Substitutions in an antibody Fv directed at holo-[acyl-carrier-protein] synthase

Target, the synthase from Betaproteobacteria incertae sedis: MIYGIGTDIVTISRIDKPLQRFGERFTARFLSAVERQSPPAQALQAAWVAKRFAAKEAFLKALGMGLAGPVRLVDLTICHDTAGRPYFEYTPSVAALLAERSIKTIHLSISDEQTLACAFVVMEC

Starting Fv: VH: QVQLVQSGAEVKKPGSSVKVSCKASGYSIKNYYMHWVRQAPGQGLEWIGYIFARDGSAEYNQKFKDKATITADESTNTAYMELSSLRSEDTAVYYCARGLGSTAYWGQGTLVTVSS VL: DIQMTQSPSTLSASVGDRVTITCSASSSDDNFHWYQQKPGKAPKLLIYTVFILQSGVPARFSGSGSGTEFTLTISSLQPDDFATYYCHQAYRGLNTFGQGTKVEVK

A model of the two together, with the target as the first chain:
Amino acid sequence: MIYGIGTDIVTISRIDKPLQRFGERFTARFLSAVERQSPPAQALQAAWVAKRFAAKEAFLKALGMGLAGPVRLVDLTICHDTAGRPYFEYTPSVAALLAERSIKTIHLSISDEQTLACAFVVMEC
Amino acid sequence: QVQLVQSGAEVKKPGSSVKVSCKASGYSIKNYYMHWVRQAPGQGLEWIGYIFARDGSAEYNQKFKDKATITADESTNTAYMELSSLRSEDTAVYYCARGLGSTAYWGQGTLVTVSS
Amino acid sequence: DIQMTQSPSTLSASVGDRVTITCSASSSDDNFHWYQQKPGKAPKLLIYTVFILQSGVPARFSGSGSGTEFTLTISSLQPDDFATYYCHQAYRGLNTFGQGTKVEVK
Repeated sequence: MIYGIGTDIVTISRIDKPLQRFGERFTARFLSAVERQSPPAQALQAAWVAKRFAAKEAFLKALGMGLAGPVRLVDLTICHDTAGRPYFEYTPSVAALLAERSIKTIHLSISDEQTLACAFVVMEC
Repeated sequence: QVQLVQSGAEVKKPGSSVKVSCKASGYSIKNYYMHWVRQAPGQGLEWIGYIFARDGSAEYNQKFKDKATITADESTNTAYMELSSLRSEDTAVYYCARGLGSTAYWGQGTLVTVSS
Repeated sequence: DIQMTQSPSTLSASVGDRVTITCSASSSDDNFHWYQQKPGKAPKLLIYTVFILQSGVPARFSGSGSGTEFTLTISSLQPDDFATYYCHQAYRGLNTFGQGTKVEVK
């Protein structure tokens, strides 16, 4: 059964501008500590950051939350399996919230084009 | 097109109660948090609380825990906020809002006037 | 719990002016946002996550933050920008708005 669906589309330039100006002060607002430890080469960072922001926004939307809810973007980590498929890891507090709602499986898909990053999240219960 | 339509203005006496409705269309309220925010005349915004309609769980600003009760009815796709023991300082415009983040939608506001 | 101080309360400005509004928040780990409100209207989101401009918002608006201090800047004030501005902070599901800054015609 589908618990919720979330999508988000991010214009990469809206990420690139604050990234260029503020660097880690900007990304610390939404990237987990793990994600901040191994950023890609600078030329690739805007798209890389935009994809993670879109994925995390889509996660919150699938839960019916906005940025005013109890889940923080820094509580989420975008990981990739051996086939390169993206998935979420999250803090114990987020895991407990997901368990309370009987959410068993979370699917994540991420795509980007020249100027846009897009993420799609499906949560099953 | 997501839309939140609130009930009409109310004039109430001190000590009474009022229940403001917020009817959602274009989405199911059980899937999203609904927030309530008030604004007294000439004053700023105050967050009252939110509800997650699927399980009925609510969170309140401590200031409003004994004043406000937030509920939802998913069969009518409507959220409610009841204010008890009204005082003149409760005179305000009351807003419902789906999410306060990047995809927030706001109701048109409901004026509640408390006067003797 | 959450403490948020917004300044100034009122700001008189002319078209073309650079306008800066500040908020002090209780924690640097909080989600932090800016809203615009015109009389008789619901608030409108301008900037979310300290730095990100909401879609459809003019580029003259920008946000910044360092530690617990956050700013909203309007680089060249336009007639449509005379309004009241609120900062907003969320922490563990609890939400607080600043007391507001009214930007009015000088």

The site combined a helical surface, bearing F22, F26, F53 and several arginines, with the loop around G64–P70 and the nearby Y3 and R101. The light chain (LC) covered most of the helical surface, the heavy chain (HC) reached Y3 and R101, and both met the loop. Antibody residues carry HC or LC and are numbered sequentially along each chain; unprefixed residues belong to the target. All structures and binding effects were computed and await experimental confirmation. Each design was compared with the parent sequence, the best obtained up to that point.

1. The model indicated that LC N95G greatly weakened the interface. The asparagine, in CDR-L3, had hydrogen-bonded to the backbone of A68, and with glycine no reliable binding arrangement emerged. The amide probably helped anchor the target loop, and it was retained.

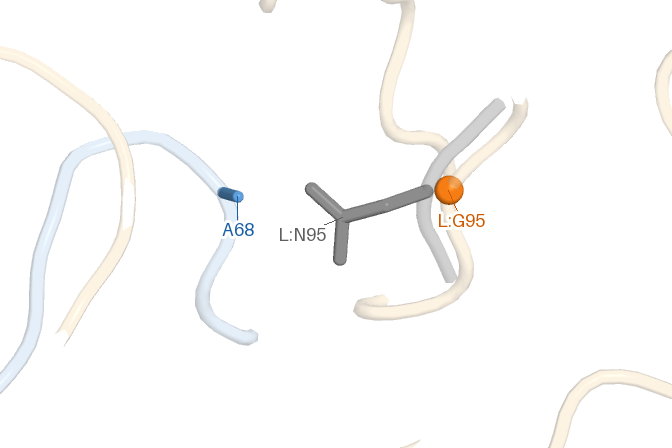
LC N95G beside target A68, with the old side chain in gray, the new in orange and target residues in blue. These views use one predicted model apiece and draw its polar contacts as dashes; a bond that most other predictions lack is treated as absent in the text.

2. In the calculations, HC S28N appeared to boost binding. Neither residue at this CDR-H1 position touched the target consistently, and LC N31 lost its hydrogen bond to the L67 backbone, so the contacts did not explain the gain. The design became the parent sequence.

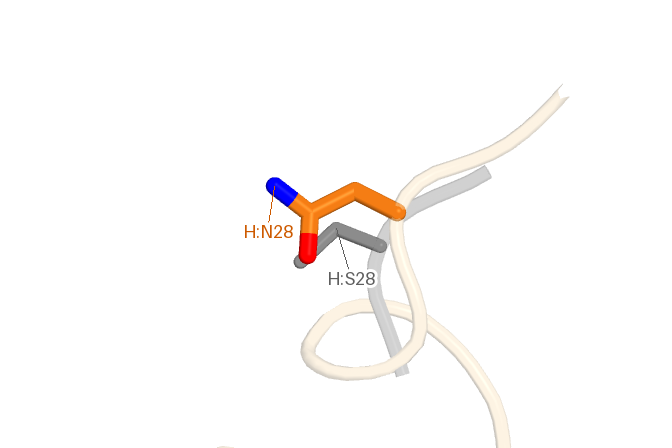
HC S28N, with no target residue near enough to be drawn.

3. All told, the LC D30T/V50K/S55D/R92Y variant was predicted to bind much more weakly. LC D55 gained a salt bridge with R14, and LC Y92 a hydrogen bond to R72. However, position 30 lost its backbone hydrogen bond to R29, and LC K50 put a positive charge beside that arginine, where valine had packed. Repulsion may have outweighed the gains, although no substitution was tested alone. All four were discarded.

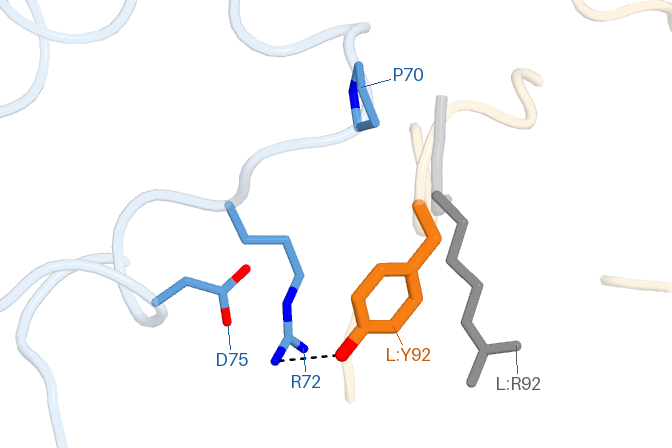
LC R92Y with target P70, R72 and D75.

4. Examined in silico, HC G99N looked like an improvement. The CDR-H3 glycine had only grazed G66 and A68, whereas asparagine hydrogen-bonded to the G64 backbone and lay against M65 and G66. LC N31 and LC H33 also gained bonds to the L67 backbone, though some contacts elsewhere lapsed. A glycine-rich loop leaves its main chain accessible, which plausibly suited a small amide. The substitution was carried forward.

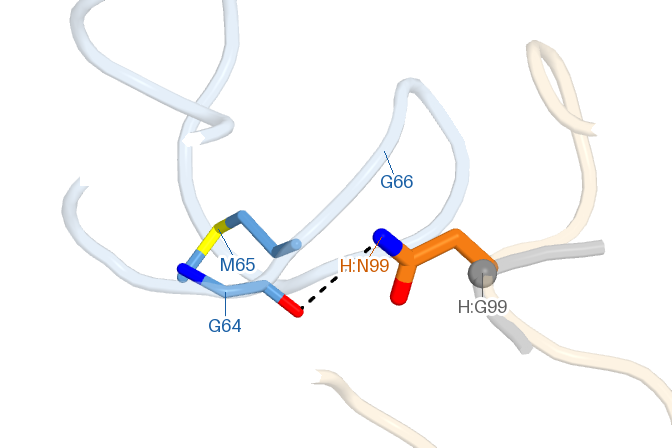
HC G99N with target G64, M65 and G66.

5. Evaluation of HC K30I/Y32H/A104D with LC I52M suggested better binding. The HC positions made little or no target contact before or after. In CDR-L2, methionine preserved the isoleucine's packing on F26 and F53 and also reached I15, while HC N99 lost its bond to G64. A flexible chain may have fitted this hydrophobic patch better, but its contribution was not isolated. All four entered the parent sequence.

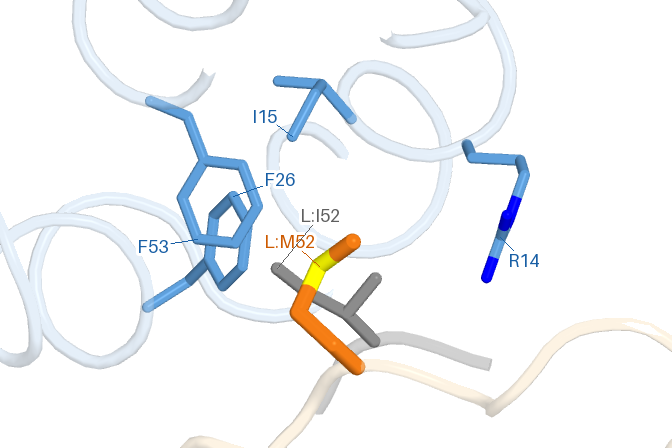
LC I52M with target R14, I15, F26 and F53.

6. According to the model, LC N95L severely weakened the interface. Leucine rested against A68 but could not hydrogen-bond to its backbone, and LC H33 lost its bond to L67. Together with the glycine result, this implied that the position needed a polar group as well as bulk. Asparagine stayed.

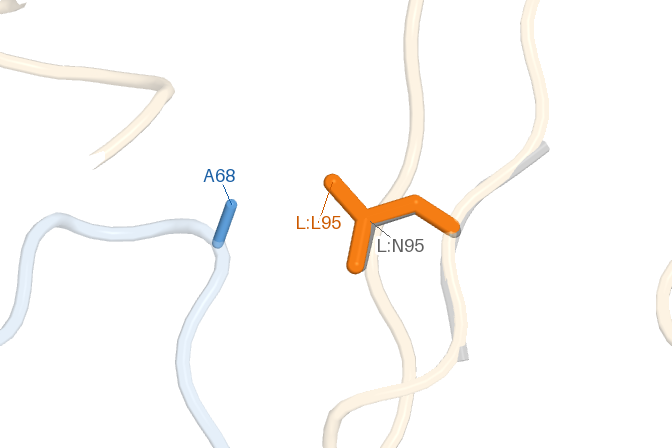
LC N95L with target A68.

7. Computationally, HC N31D/F52Y with LC M52K appeared to compromise binding badly. No dependable complex was obtained. In the parent, HC N31 had skimmed G64, HC F52 had packed on R101, and LC M52 had lain against I15, F26 and F53. A charge in that hydrophobic patch was a plausible cause, though the HC substitutions could have contributed. None was kept.

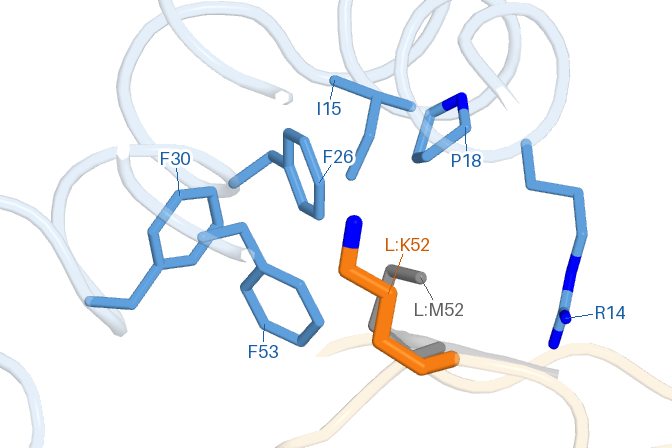
LC M52K, overlaid on the parent's pose, with target R14, I15, P18, F26, F30 and F53.

8. Overall, the LC F51L variant was expected to bind far more weakly. The CDR-L2 phenylalanine had spanned F22, R25, F26 and R29. Leucine kept both aromatic neighbors and added P18, but lost the arginines. A broad ring, able to meet both aromatic and arginine side chains, seemed to matter more than hydrophobicity alone. The parent was unchanged.

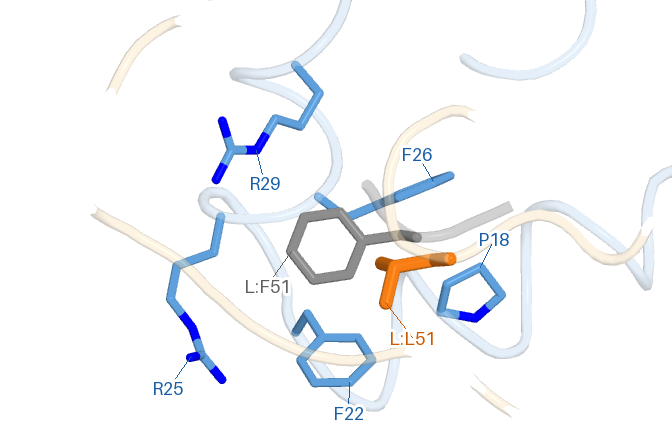
LC F51L with target P18, F22, R25, F26 and R29.

9. Tested in silico, HC Y33E looked like a step down. Glutamate preserved the main-chain hydrogen bond with G64 and the contact with M65, but lost the tyrosine's packing on G64 and its hydrogen bond to R101. HC D55 gained a salt bridge with R101, while HC R54 lost its bond to Y3. Tyrosine was retained, its ring and hydroxyl apparently serving better than a charge.

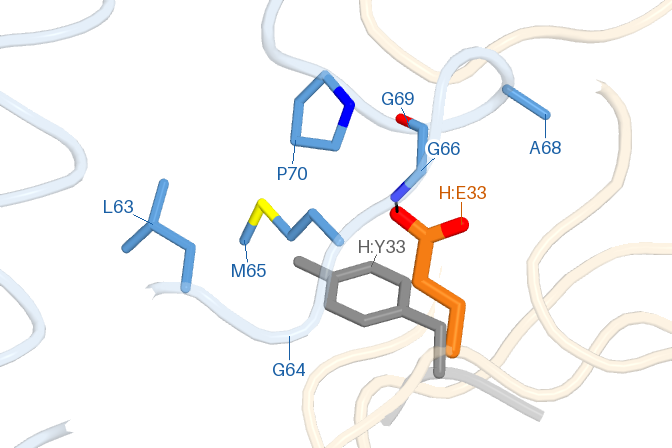
HC Y33E with target L63, G64, M65, G66, A68, G69 and P70.

10. Assessment of HC H35F/S102R with LC Y48D suggested much poorer binding. HC F35 packed on A68 as histidine had. HC R102 reached F53, E57 and L67 more fully than serine, but brought its charge close to R14. At framework position LC 48, aspartate kept contact with L67 and lost F53. Repulsion and lost aromatic packing may both have contributed, and the design was dropped.

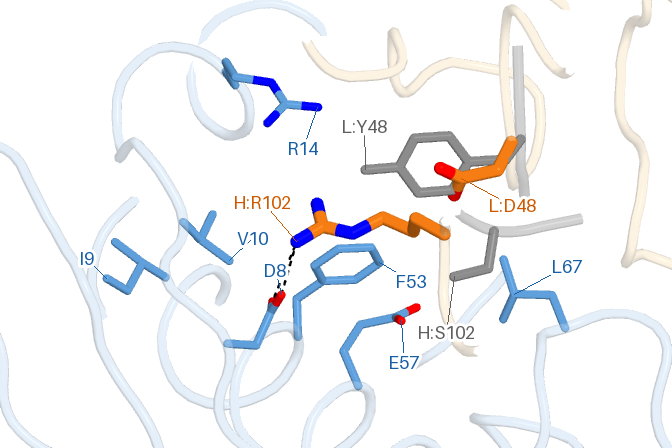
HC S102R and LC Y48D with target D8, I9, V10, R14, F53, E57 and L67.

11. The model indicated that HC F52D/A53P with LC D30G strengthened the interface. In CDR-H2, aspartate replaced packing on R101 with a salt bridge, while position 53 remained without lasting contact. LC G30 exchanged a salt bridge with R29 for a backbone hydrogen bond. HC N99 regained its bond to G64, and LC Y48 its bond to R14. Charge pairing with R101 may have helped, but the effects could not be separated. This became the parent sequence.

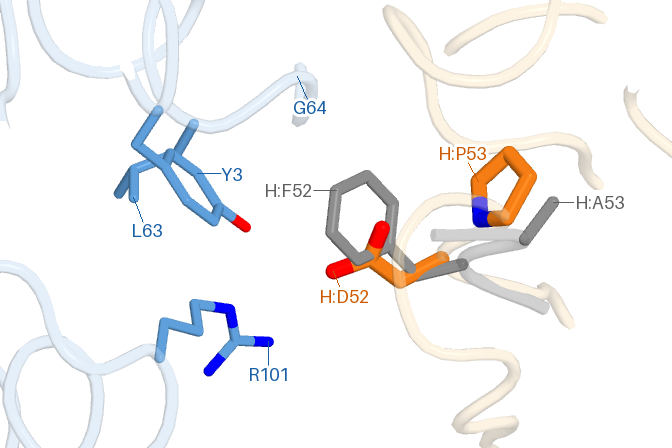
HC F52D and A53P with target Y3, L63, G64 and R101.

12. In the calculations, LC M52F appeared roughly neutral. Phenylalanine kept I15, F26 and F53 as neighbors and traded R14 for F30. The patch seemed to accept either large hydrophobic side chain, and methionine remained.

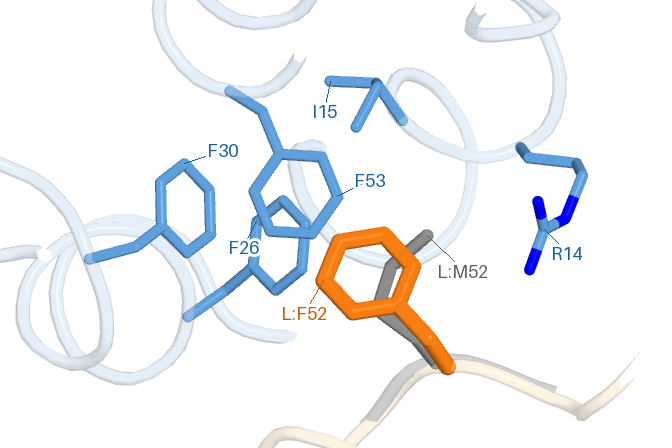
LC M52F with target R14, I15, F26, F30 and F53.

13. Taken as a whole, the LC N31F/Y48S/F51L variant was predicted to bind much more weakly. It gave no credible bound structure. The replaced residues had supplied hydrogen bonds to L67 and R14 and much of the packing on the helical surface. LC F51L had already been costly alone, so the effects of the other two remained uncertain. All were rejected.

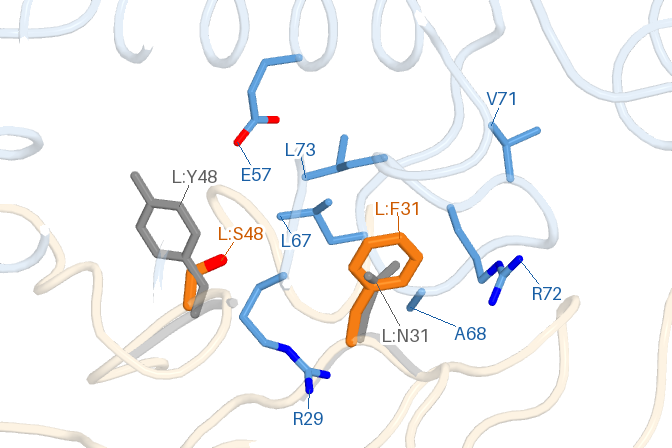
LC N31F and Y48S, overlaid on the parent's pose, with target R29, E57, L67, A68, V71, R72 and L73.

14. Checked in silico, HC H32Y looked about equivalent to the parent. Both residues merely brushed G64, suggesting that the opposite substitution had added little to design 5. Histidine was left in place.

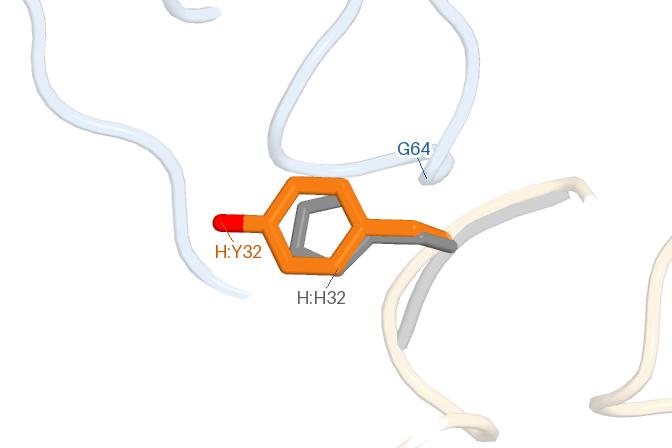
HC H32Y with target G64.

Design 11 was the best overall, with a confidently modelled interface and far better predicted binding than the starting Fv. It carried HC S28N/K30I/Y32H/F52D/A53P/G99N/A104D and LC D30G/I52M.

Final sequence: VH: QVQLVQSGAEVKKPGSSVKVSCKASGYNIINHYMHWVRQAPGQGLEWIGYIDPRDGSAEYNQKFKDKATITADESTNTAYMELSSLRSEDTAVYYCARNLGSTDYWGQGTLVTVSS VL: DIQMTQSPSTLSASVGDRVTITCSASSSDGNFHWYQQKPGKAPKLLIYTVFMLQSGVPARFSGSGSGTEFTLTISSLQPDDFATYYCHQAYRGLNTFGQGTKVEVK

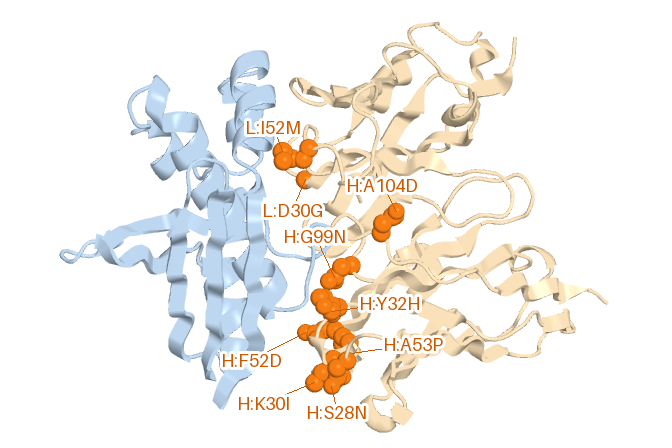
The final complex, with the target in pale blue, the Fv in pale orange and side chains differing from the start as orange spheres.

The predictions favored hydrogen-bonding side chains along the target loop, notably asparagine at HC 99 and LC 95, supported by LC N31 and LC H33. On the helical surface they favored phenylalanine at LC 51 and methionine or phenylalanine at LC 52. Near R101 they favored tyrosine at HC 33 and, less certainly, aspartate at HC 52. Substitutions that removed the LC 95 amide or the rings at LC 51 and HC 33 were disfavored individually. Evidence from combined substitutions also argued against replacing LC Y48, placing positive charge beside R14 or R29, or introducing lysine into the hydrophobic patch.